Designing a nanobody against D-dopachrome decarboxylase

The surface this nanobody covers on D-dopachrome decarboxylase from Patellogastropoda is mostly helical, with adjoining loops, and mixes nonpolar side chains with polar and charged ones. All structures and binding outcomes here come from a computational model, and none has been measured.

The target sequence: MPICVVHTSVKDEDIPEGFEKGMAEKVAEVLLKPLTNVTVIVHGGCRLYRKETTLPSCVVQLYSIGVFDAARNPTYTPPLIEFIRSQLKLAENRVVIHYREAEKYQFGQ

The starting nanobody: EVQLVESGGGLVRAGGSLRLSCAASLRSSSSTILASGWFRQDPGKEREFVAAINNNNGYTSYPDSVKGRFTISKDNARNAVYLQMNNLKPEDTAVYYCAVFVWDYRSKKLSNYWGQGTQVTVSS

This is the structural model for those sequences.
Amino acid sequence: MPICVVHTSVKDEDIPEGFEKGMAEKVAEVLLKPLTNVTVIVHGGCRLYRKETTLPSCVVQLYSIGVFDAARNPTYTPPLIEFIRSQLKLAENRVVIHYREAEKYQFGQ
Amino acid sequence: EVQLVESGGGLVRAGGSLRLSCAASLRSSSSTILASGWFRQDPGKEREFVAAINNNNGYTSYPDSVKGRFTISKDNARNAVYLQMNNLKPEDTAVYYCAVFVWDYRSKKLSNYWGQGTQVTVSS
Repeated sequence: MPICVVHTSVKDEDIPEGFEKGMAEKVAEVLLKPLTNVTVIVHGGCRLYRKETTLPSCVVQLYSIGVFDAARNPTYTPPLIEFIRSQLKLAENRVVIHYREAEKYQFGQ
Repeated sequence: EVQLVESGGGLVRAGGSLRLSCAASLRSSSSTILASGWFRQDPGKEREFVAAINNNNGYTSYPDSVKGRFTISKDNARNAVYLQMNNLKPEDTAVYYCAVFVWDYRSKKLSNYWGQGTQVTVSS
């Protein structure tokens, strides 16, 4: 059950329509998880300070079961960052992804 | 494009060992292999992660169900990936797939390549 929380200083009106769906599709593709199991939350207009500046940026918290570790995480990063940068018009080094390995018992429905 | 050739499956008694092999070839200069791995699948179920090796840093990864029994390795000279499976159990019975995850710098595309699968059967 991937949960993707996107925090960006890009204002809500500047976030492309359908970004949530596009992000869900990219997460499903990259993690090899069913799209039907992916949830995306987008917080625009955040006050973000990163690498000594408030220039536009994005922090992503990505939770999932059985996919995150030191061997695999670097393989997810290029496609996820490229999607986010292209959609949100962000410069290099303005996106960070915090991967959170989770257990099934930590999710309730 | 990547071509994958798998081998090494078969029938083995519980407690035995098998070594799976997967040879890969990469045909594009703008592409790089990010990671190689093994997955397994029973009919009608989703593929289960078994092992991965990161091509840049060499880190390996395993789920708890096989950790300590299975070892992934690679041979850079032959562009091959291996899965050594020791102390096999009946629950390890599955079709095993080699996978290669390729990033193309030019097209900005991630592509997942899968072998045809090799059957591993562990009898009690």

Residues are numbered sequentially along each chain, without an antibody numbering scheme. Each design makes one change to the baseline, the best design so far. The first baseline is the starting nanobody, which the model cannot place on the target with confidence.

Does L110→V, in the binder's CDR3, impair binding? Yes, predicted binding suffers, and leucine stays. Valine is shorter, but neither version docks reliably, so no contact can be blamed.

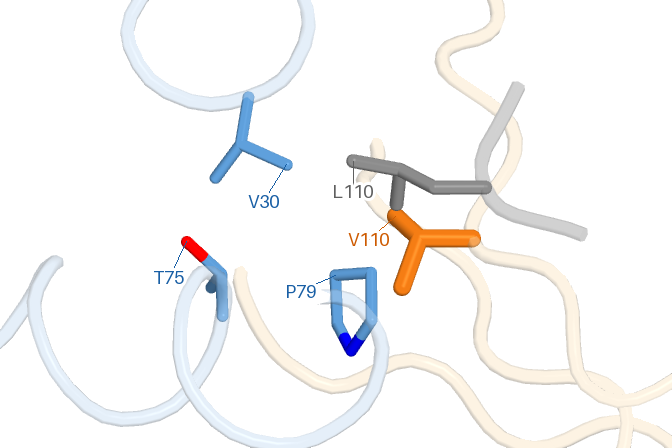
L110→V near target V30, T75 and P79, with the old side chain gray, the new one orange and target residues blue. Each close-up shows one of several predicted models, with close polar atoms joined by dashes; the text counts only contacts that most of the models share.

Where does V102→E, also in CDR3, stand against the baseline? Far ahead in the prediction, and it becomes the baseline. The nanobody now takes a credible pose, yet the glutamate has no lasting contact with the target. It may act indirectly, through the shape of the loop.

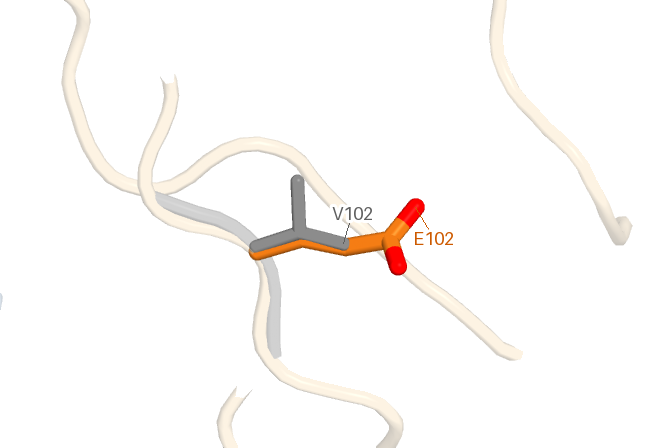
V102→E, with no target residue close enough to be drawn.

Does K108→N in CDR3 make a better or a worse binder? A worse one, the model says, so lysine stays. Lysine lies against target E82 and forms a salt bridge with it. The shorter, neutral asparagine still touches E82 but loses the charge pairing, which probably explains the drop.

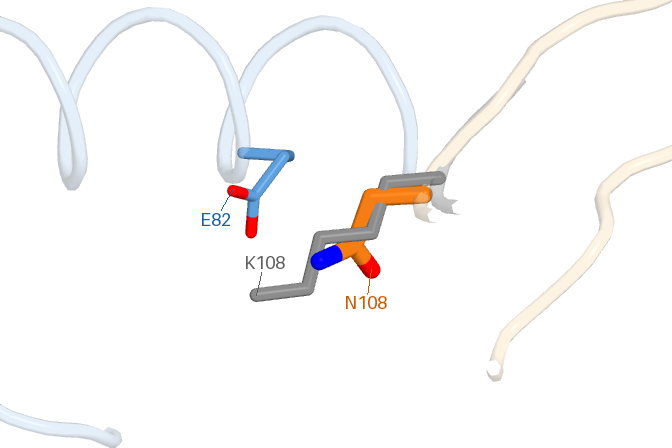
K108→N beside target E82.

Does the neighboring change K109→D weaken binding? No, predicted binding is about the same, and the baseline stands. Neither residue engages the target consistently, which may be why reversing the charge matters so little.

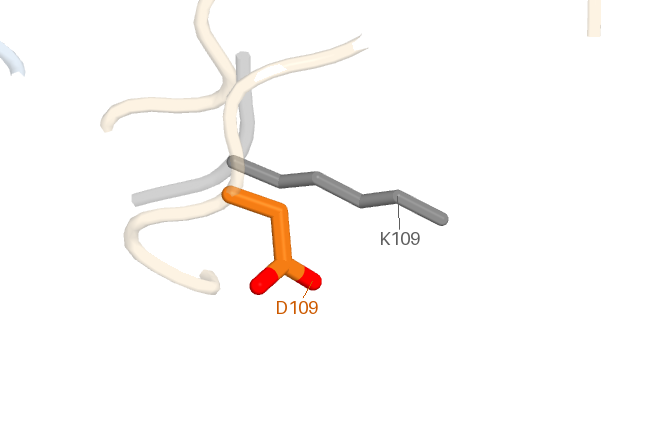
K109→D, with no target residue near enough to show.

How does L110→F compare with the baseline? It is predicted to be ahead, and is carried forward. Leucine rests on target V30 and P79, while phenylalanine keeps both and also reaches E29. The broader ring seems to cover this largely nonpolar patch more fully.

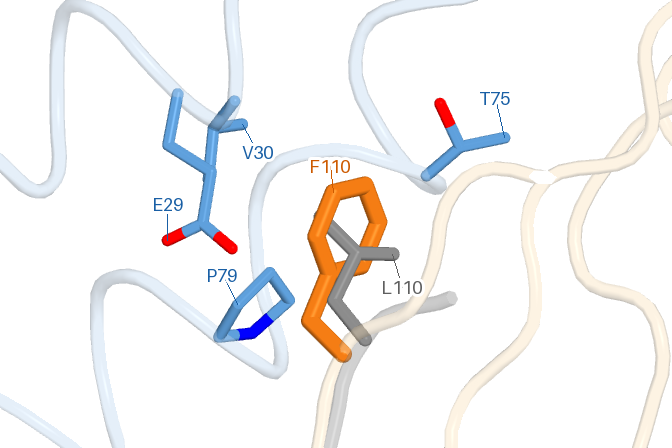
L110→F among target E29, V30, T75 and P79.

Is the binder better or worse with F110→P? Far worse in the model, so phenylalanine stays. Proline gives up V30 and P79 and only grazes E29. Binder A35 also leaves target T75, and binder F101 leaves target L32, suggesting that proline's constrained backbone disturbs the wider fit.

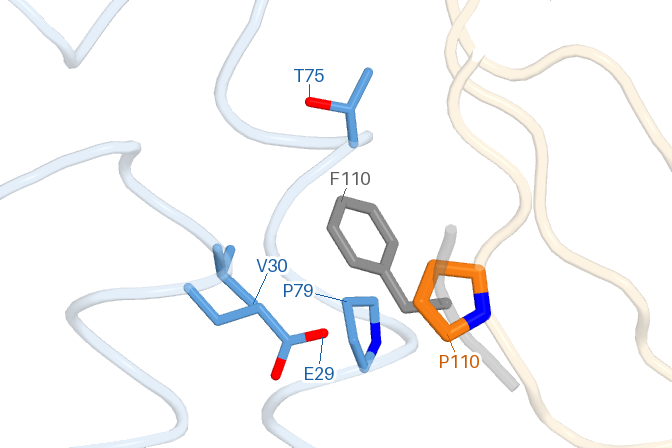
F110→P with target E29, V30, T75 and P79.

Does Y59→F, in CDR2, harm binding? No, the prediction hardly moves, and tyrosine is kept. Both rings lie against A70 and A71 in a target loop, so the tyrosine hydroxyl appears to add little.

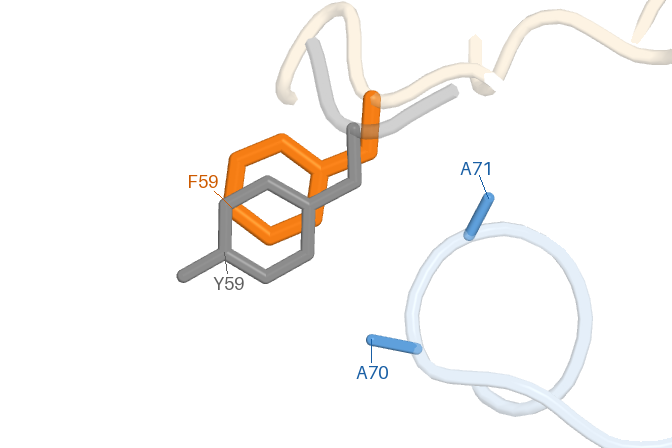
Y59→F beside target A70 and A71.

Where does Y59→K place the design? Ahead in predicted binding, making it the new baseline. Lysine keeps the contact with target A71 and lets go of A70, while binder S61 now settles against target R72. A slender, flexible side chain may let CDR2 sit more comfortably than a ring does.

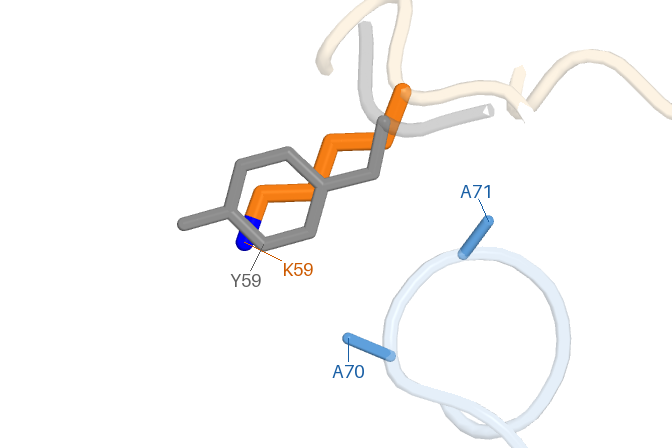
Y59→K next to target A70 and A71.

Does Y105→N in CDR3 make the binder better or worse? Neither, as the computed result is comparable, and tyrosine remains. Neither side chain holds a stable contact with the target, so the ring seems dispensable.

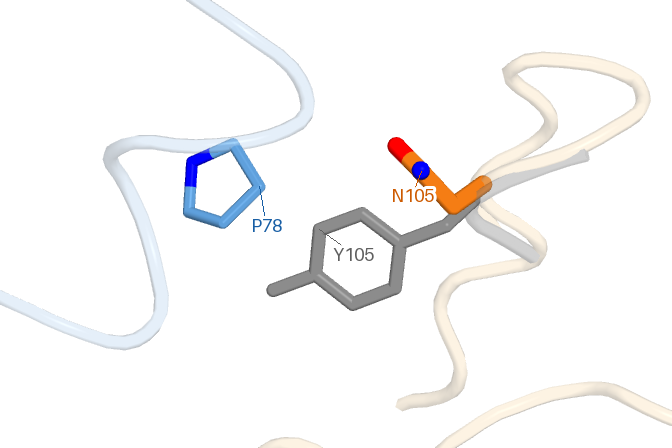
Y105→N near target P78.

Does K59→V impair binding? Yes, predicted binding falls sharply, and lysine stays. Valine still touches target A71, but binder S61 loses both its hydrogen bond and its packing with target R72. A short side chain branched near the backbone may shift this stretch of CDR2.

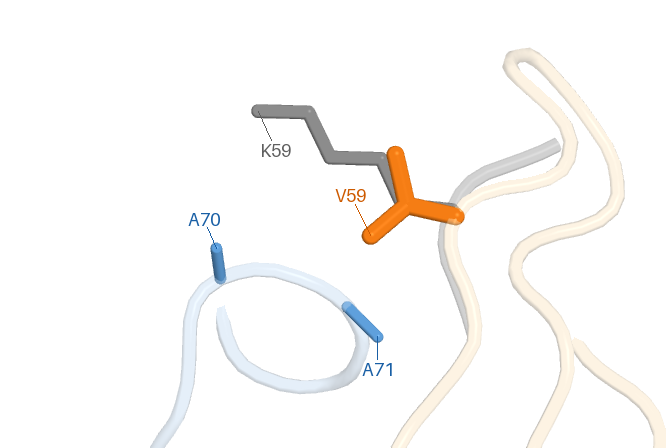
K59→V facing target A70 and A71.

Where does F101→Y, in CDR3, fall relative to the baseline? Behind it in the model, so it is set aside. Phenylalanine leans on target L32, whereas tyrosine leaves L32 and merely brushes V30, T75 and Y76. Binder K59 picks up target A70, but binder S61 stops packing against R72. The added hydroxyl seems to displace the ring without finding a good partner.

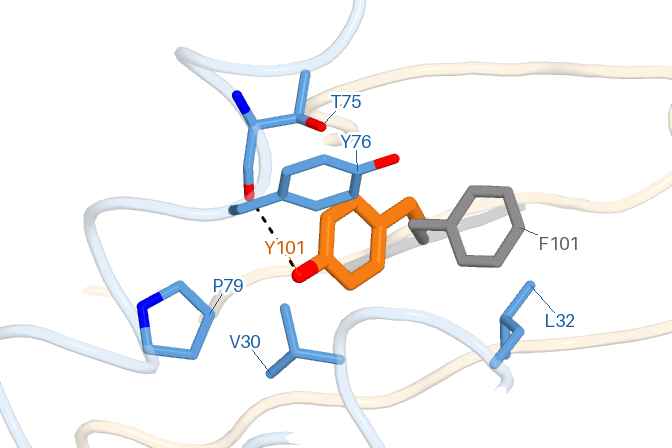
F101→Y among target V30, L32, T75, Y76 and P79.

Does L34→S in CDR1 give a better or a worse binder? Neither, by prediction, and leucine is retained. Both residues touch target T75, so bulk seems unnecessary here. Binder K108 gains a salt bridge with target E82 while binder S61 loses its packing on R72, and these shifts may offset each other.

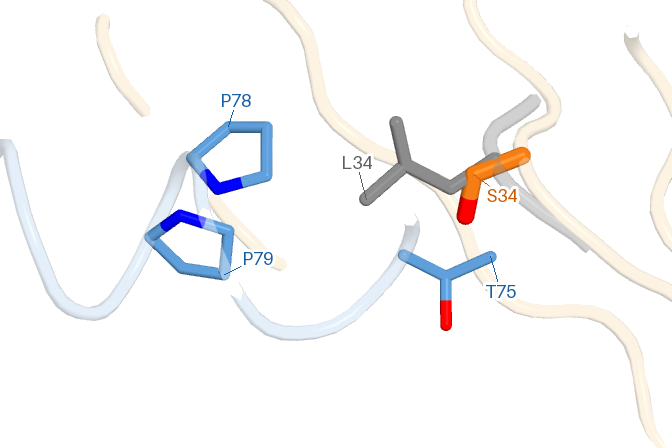
L34→S near target T75, P78 and P79.

Does F101→K hurt binding? No, it improves predicted binding and joins the baseline. In place of the ring's contact with target L32, lysine hydrogen bonds to the backbone of V30 and lies along Y76. Binder N112 takes over L32 and bonds to the backbone of target E29, and binder N54 meets target T75. Lysine's flexible chain plausibly carries its amino group to a backbone carbonyl that neither ring can use.

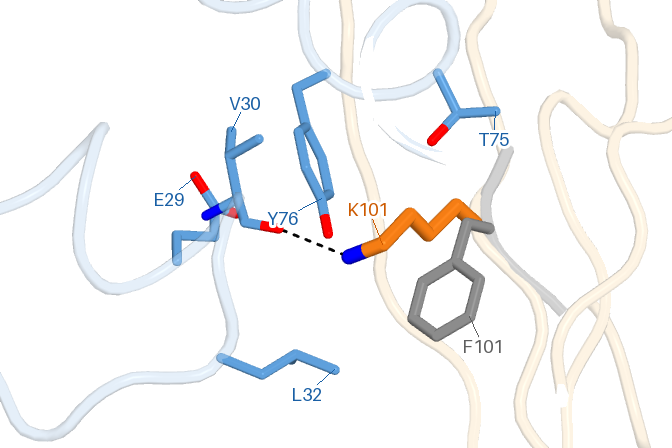
F101→K among target E29, V30, L32, T75 and Y76.

How does N54→F, in CDR2, stand against the baseline? Far behind in the prediction, so asparagine stays. Asparagine hydrogen bonds to the backbone of target A71 and rests on T75. With phenylalanine, the model no longer finds a dependable pose. The ring cannot supply that bond and is probably too bulky.

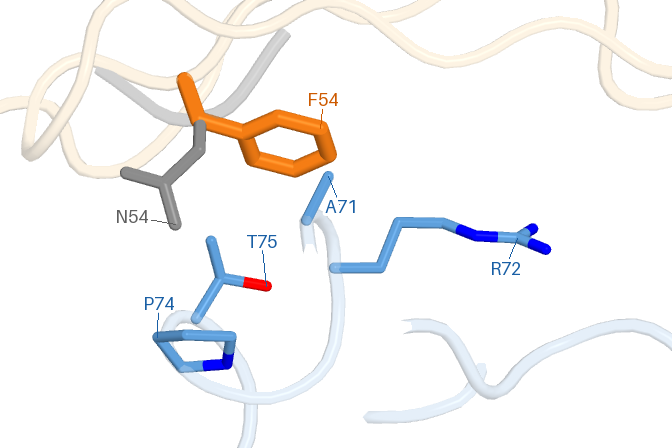
N54→F near target A71, R72, P74 and T75.

Is the binder better or worse with A52→E in CDR2? Worse, as modelled, and alanine remains. Both residues touch target R72, but glutamate forms no salt bridge with it. Binder A35 and N54 lose target T75, and binder K101 trades its bond to the V30 backbone for one to T75. The larger side chain may nudge the surfaces out of alignment.

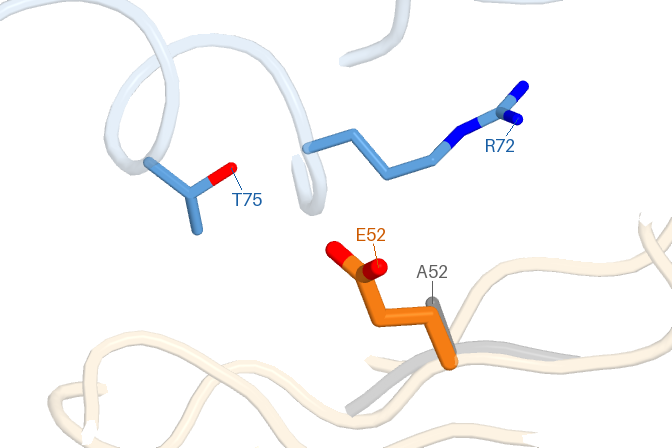
A52→E beside target R72 and T75.

Does K108→N impair binding on the present baseline? Yes, the predicted loss is large, and lysine stays. Both residues touch target E82, and binder N54 loses target T75. This baseline shows no salt bridge at 108 to break, so the contacts explain the size of the loss poorly. Lysine's reach or a looser attraction to E82 may matter.

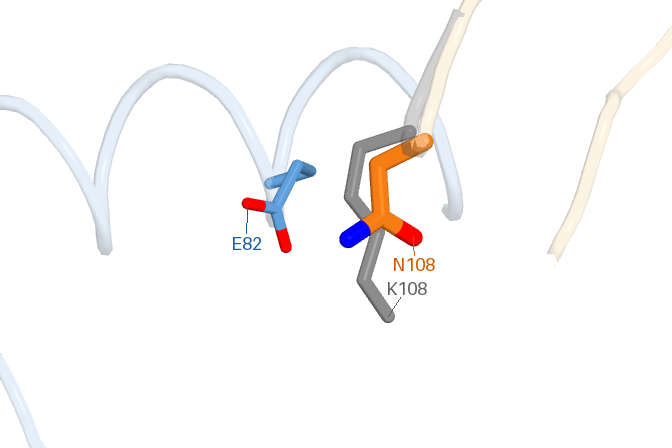
K108→N next to target E82.

Where does F110→W leave the design? Far behind in predicted binding, and it is dropped. Tryptophan holds target V30 and P79 but loses E29. Binder K101 switches its bond from target V30 to T75, N54 leaves T75, and S61 stops packing on R72, although K59 gains A70. The double ring appears too large to fit without moving the rest.

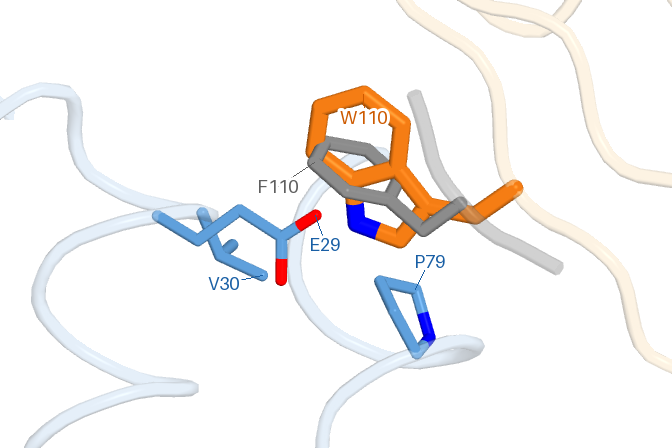
F110→W with target E29, V30 and P79.

Does F110→S make a better or a worse binder? A worse one by prediction, so phenylalanine remains. Serine keeps target P79 but loses E29 and V30, while binder K101 adds a contact with target T75. A small polar side chain probably leaves too much of the patch uncovered.

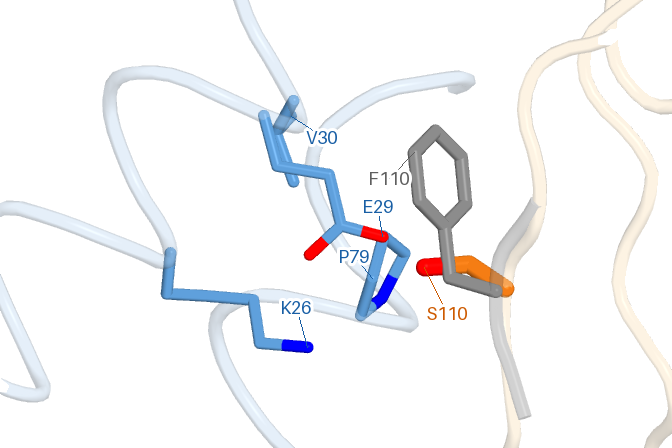
F110→S near target K26, E29, V30 and P79.

Does K59→Q weaken binding? No, predicted binding is essentially level, and lysine is kept. Glutamine meets target A71 just as lysine does, suggesting that length and flexibility count for more here than positive charge.

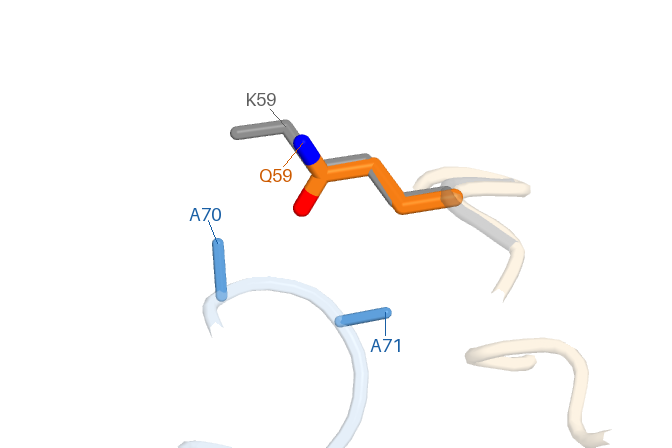
K59→Q beside target A70 and A71.

The best design overall carries V102→E, L110→F, Y59→K and F101→K. It is predicted to bind far better than the start, with a confidently modelled interface.

Its sequence: EVQLVESGGGLVRAGGSLRLSCAASLRSSSSTILASGWFRQDPGKEREFVAAINNNNGKTSYPDSVKGRFTISKDNARNAVYLQMNNLKPEDTAVYYCAVKEWDYRSKKFSNYWGQGTQVTVSS

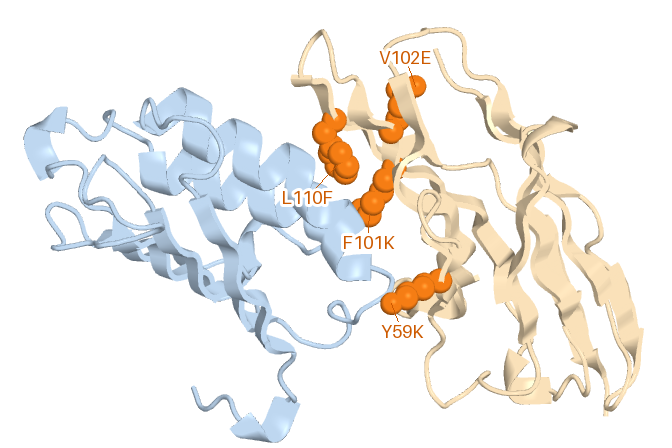
The final complex, with the target pale blue, the binder pale orange and side chains that differ from the start as orange spheres.

What does this target want from a binder? In CDR3, the predictions favor phenylalanine at 110 over target E29, V30 and P79, ahead of both smaller side chains and tryptophan. They favor lysine over a ring at 101, where it reaches the V30 backbone, and lysine at 108 beside E82. Glutamate at 102 is strongly favored over valine despite making no lasting contact. In the final model, binder W103 also covers target P78, P79 and E82, while binder F39, N112 and W114 gather around target L32, though these positions are untested.

In CDR2, the predictions favor a long, flexible, polar side chain such as lysine or glutamine at 59, asparagine at 54 to bond with the target's A71 backbone, and a small alanine at 52, with S61 left in reach of target D69 and R72. They argue against valine at 59, a bulky ring at 54, glutamate at 52 and proline at 110. Binder positions 34, 105 and 109 tolerate the changes tried and look like the freest to vary.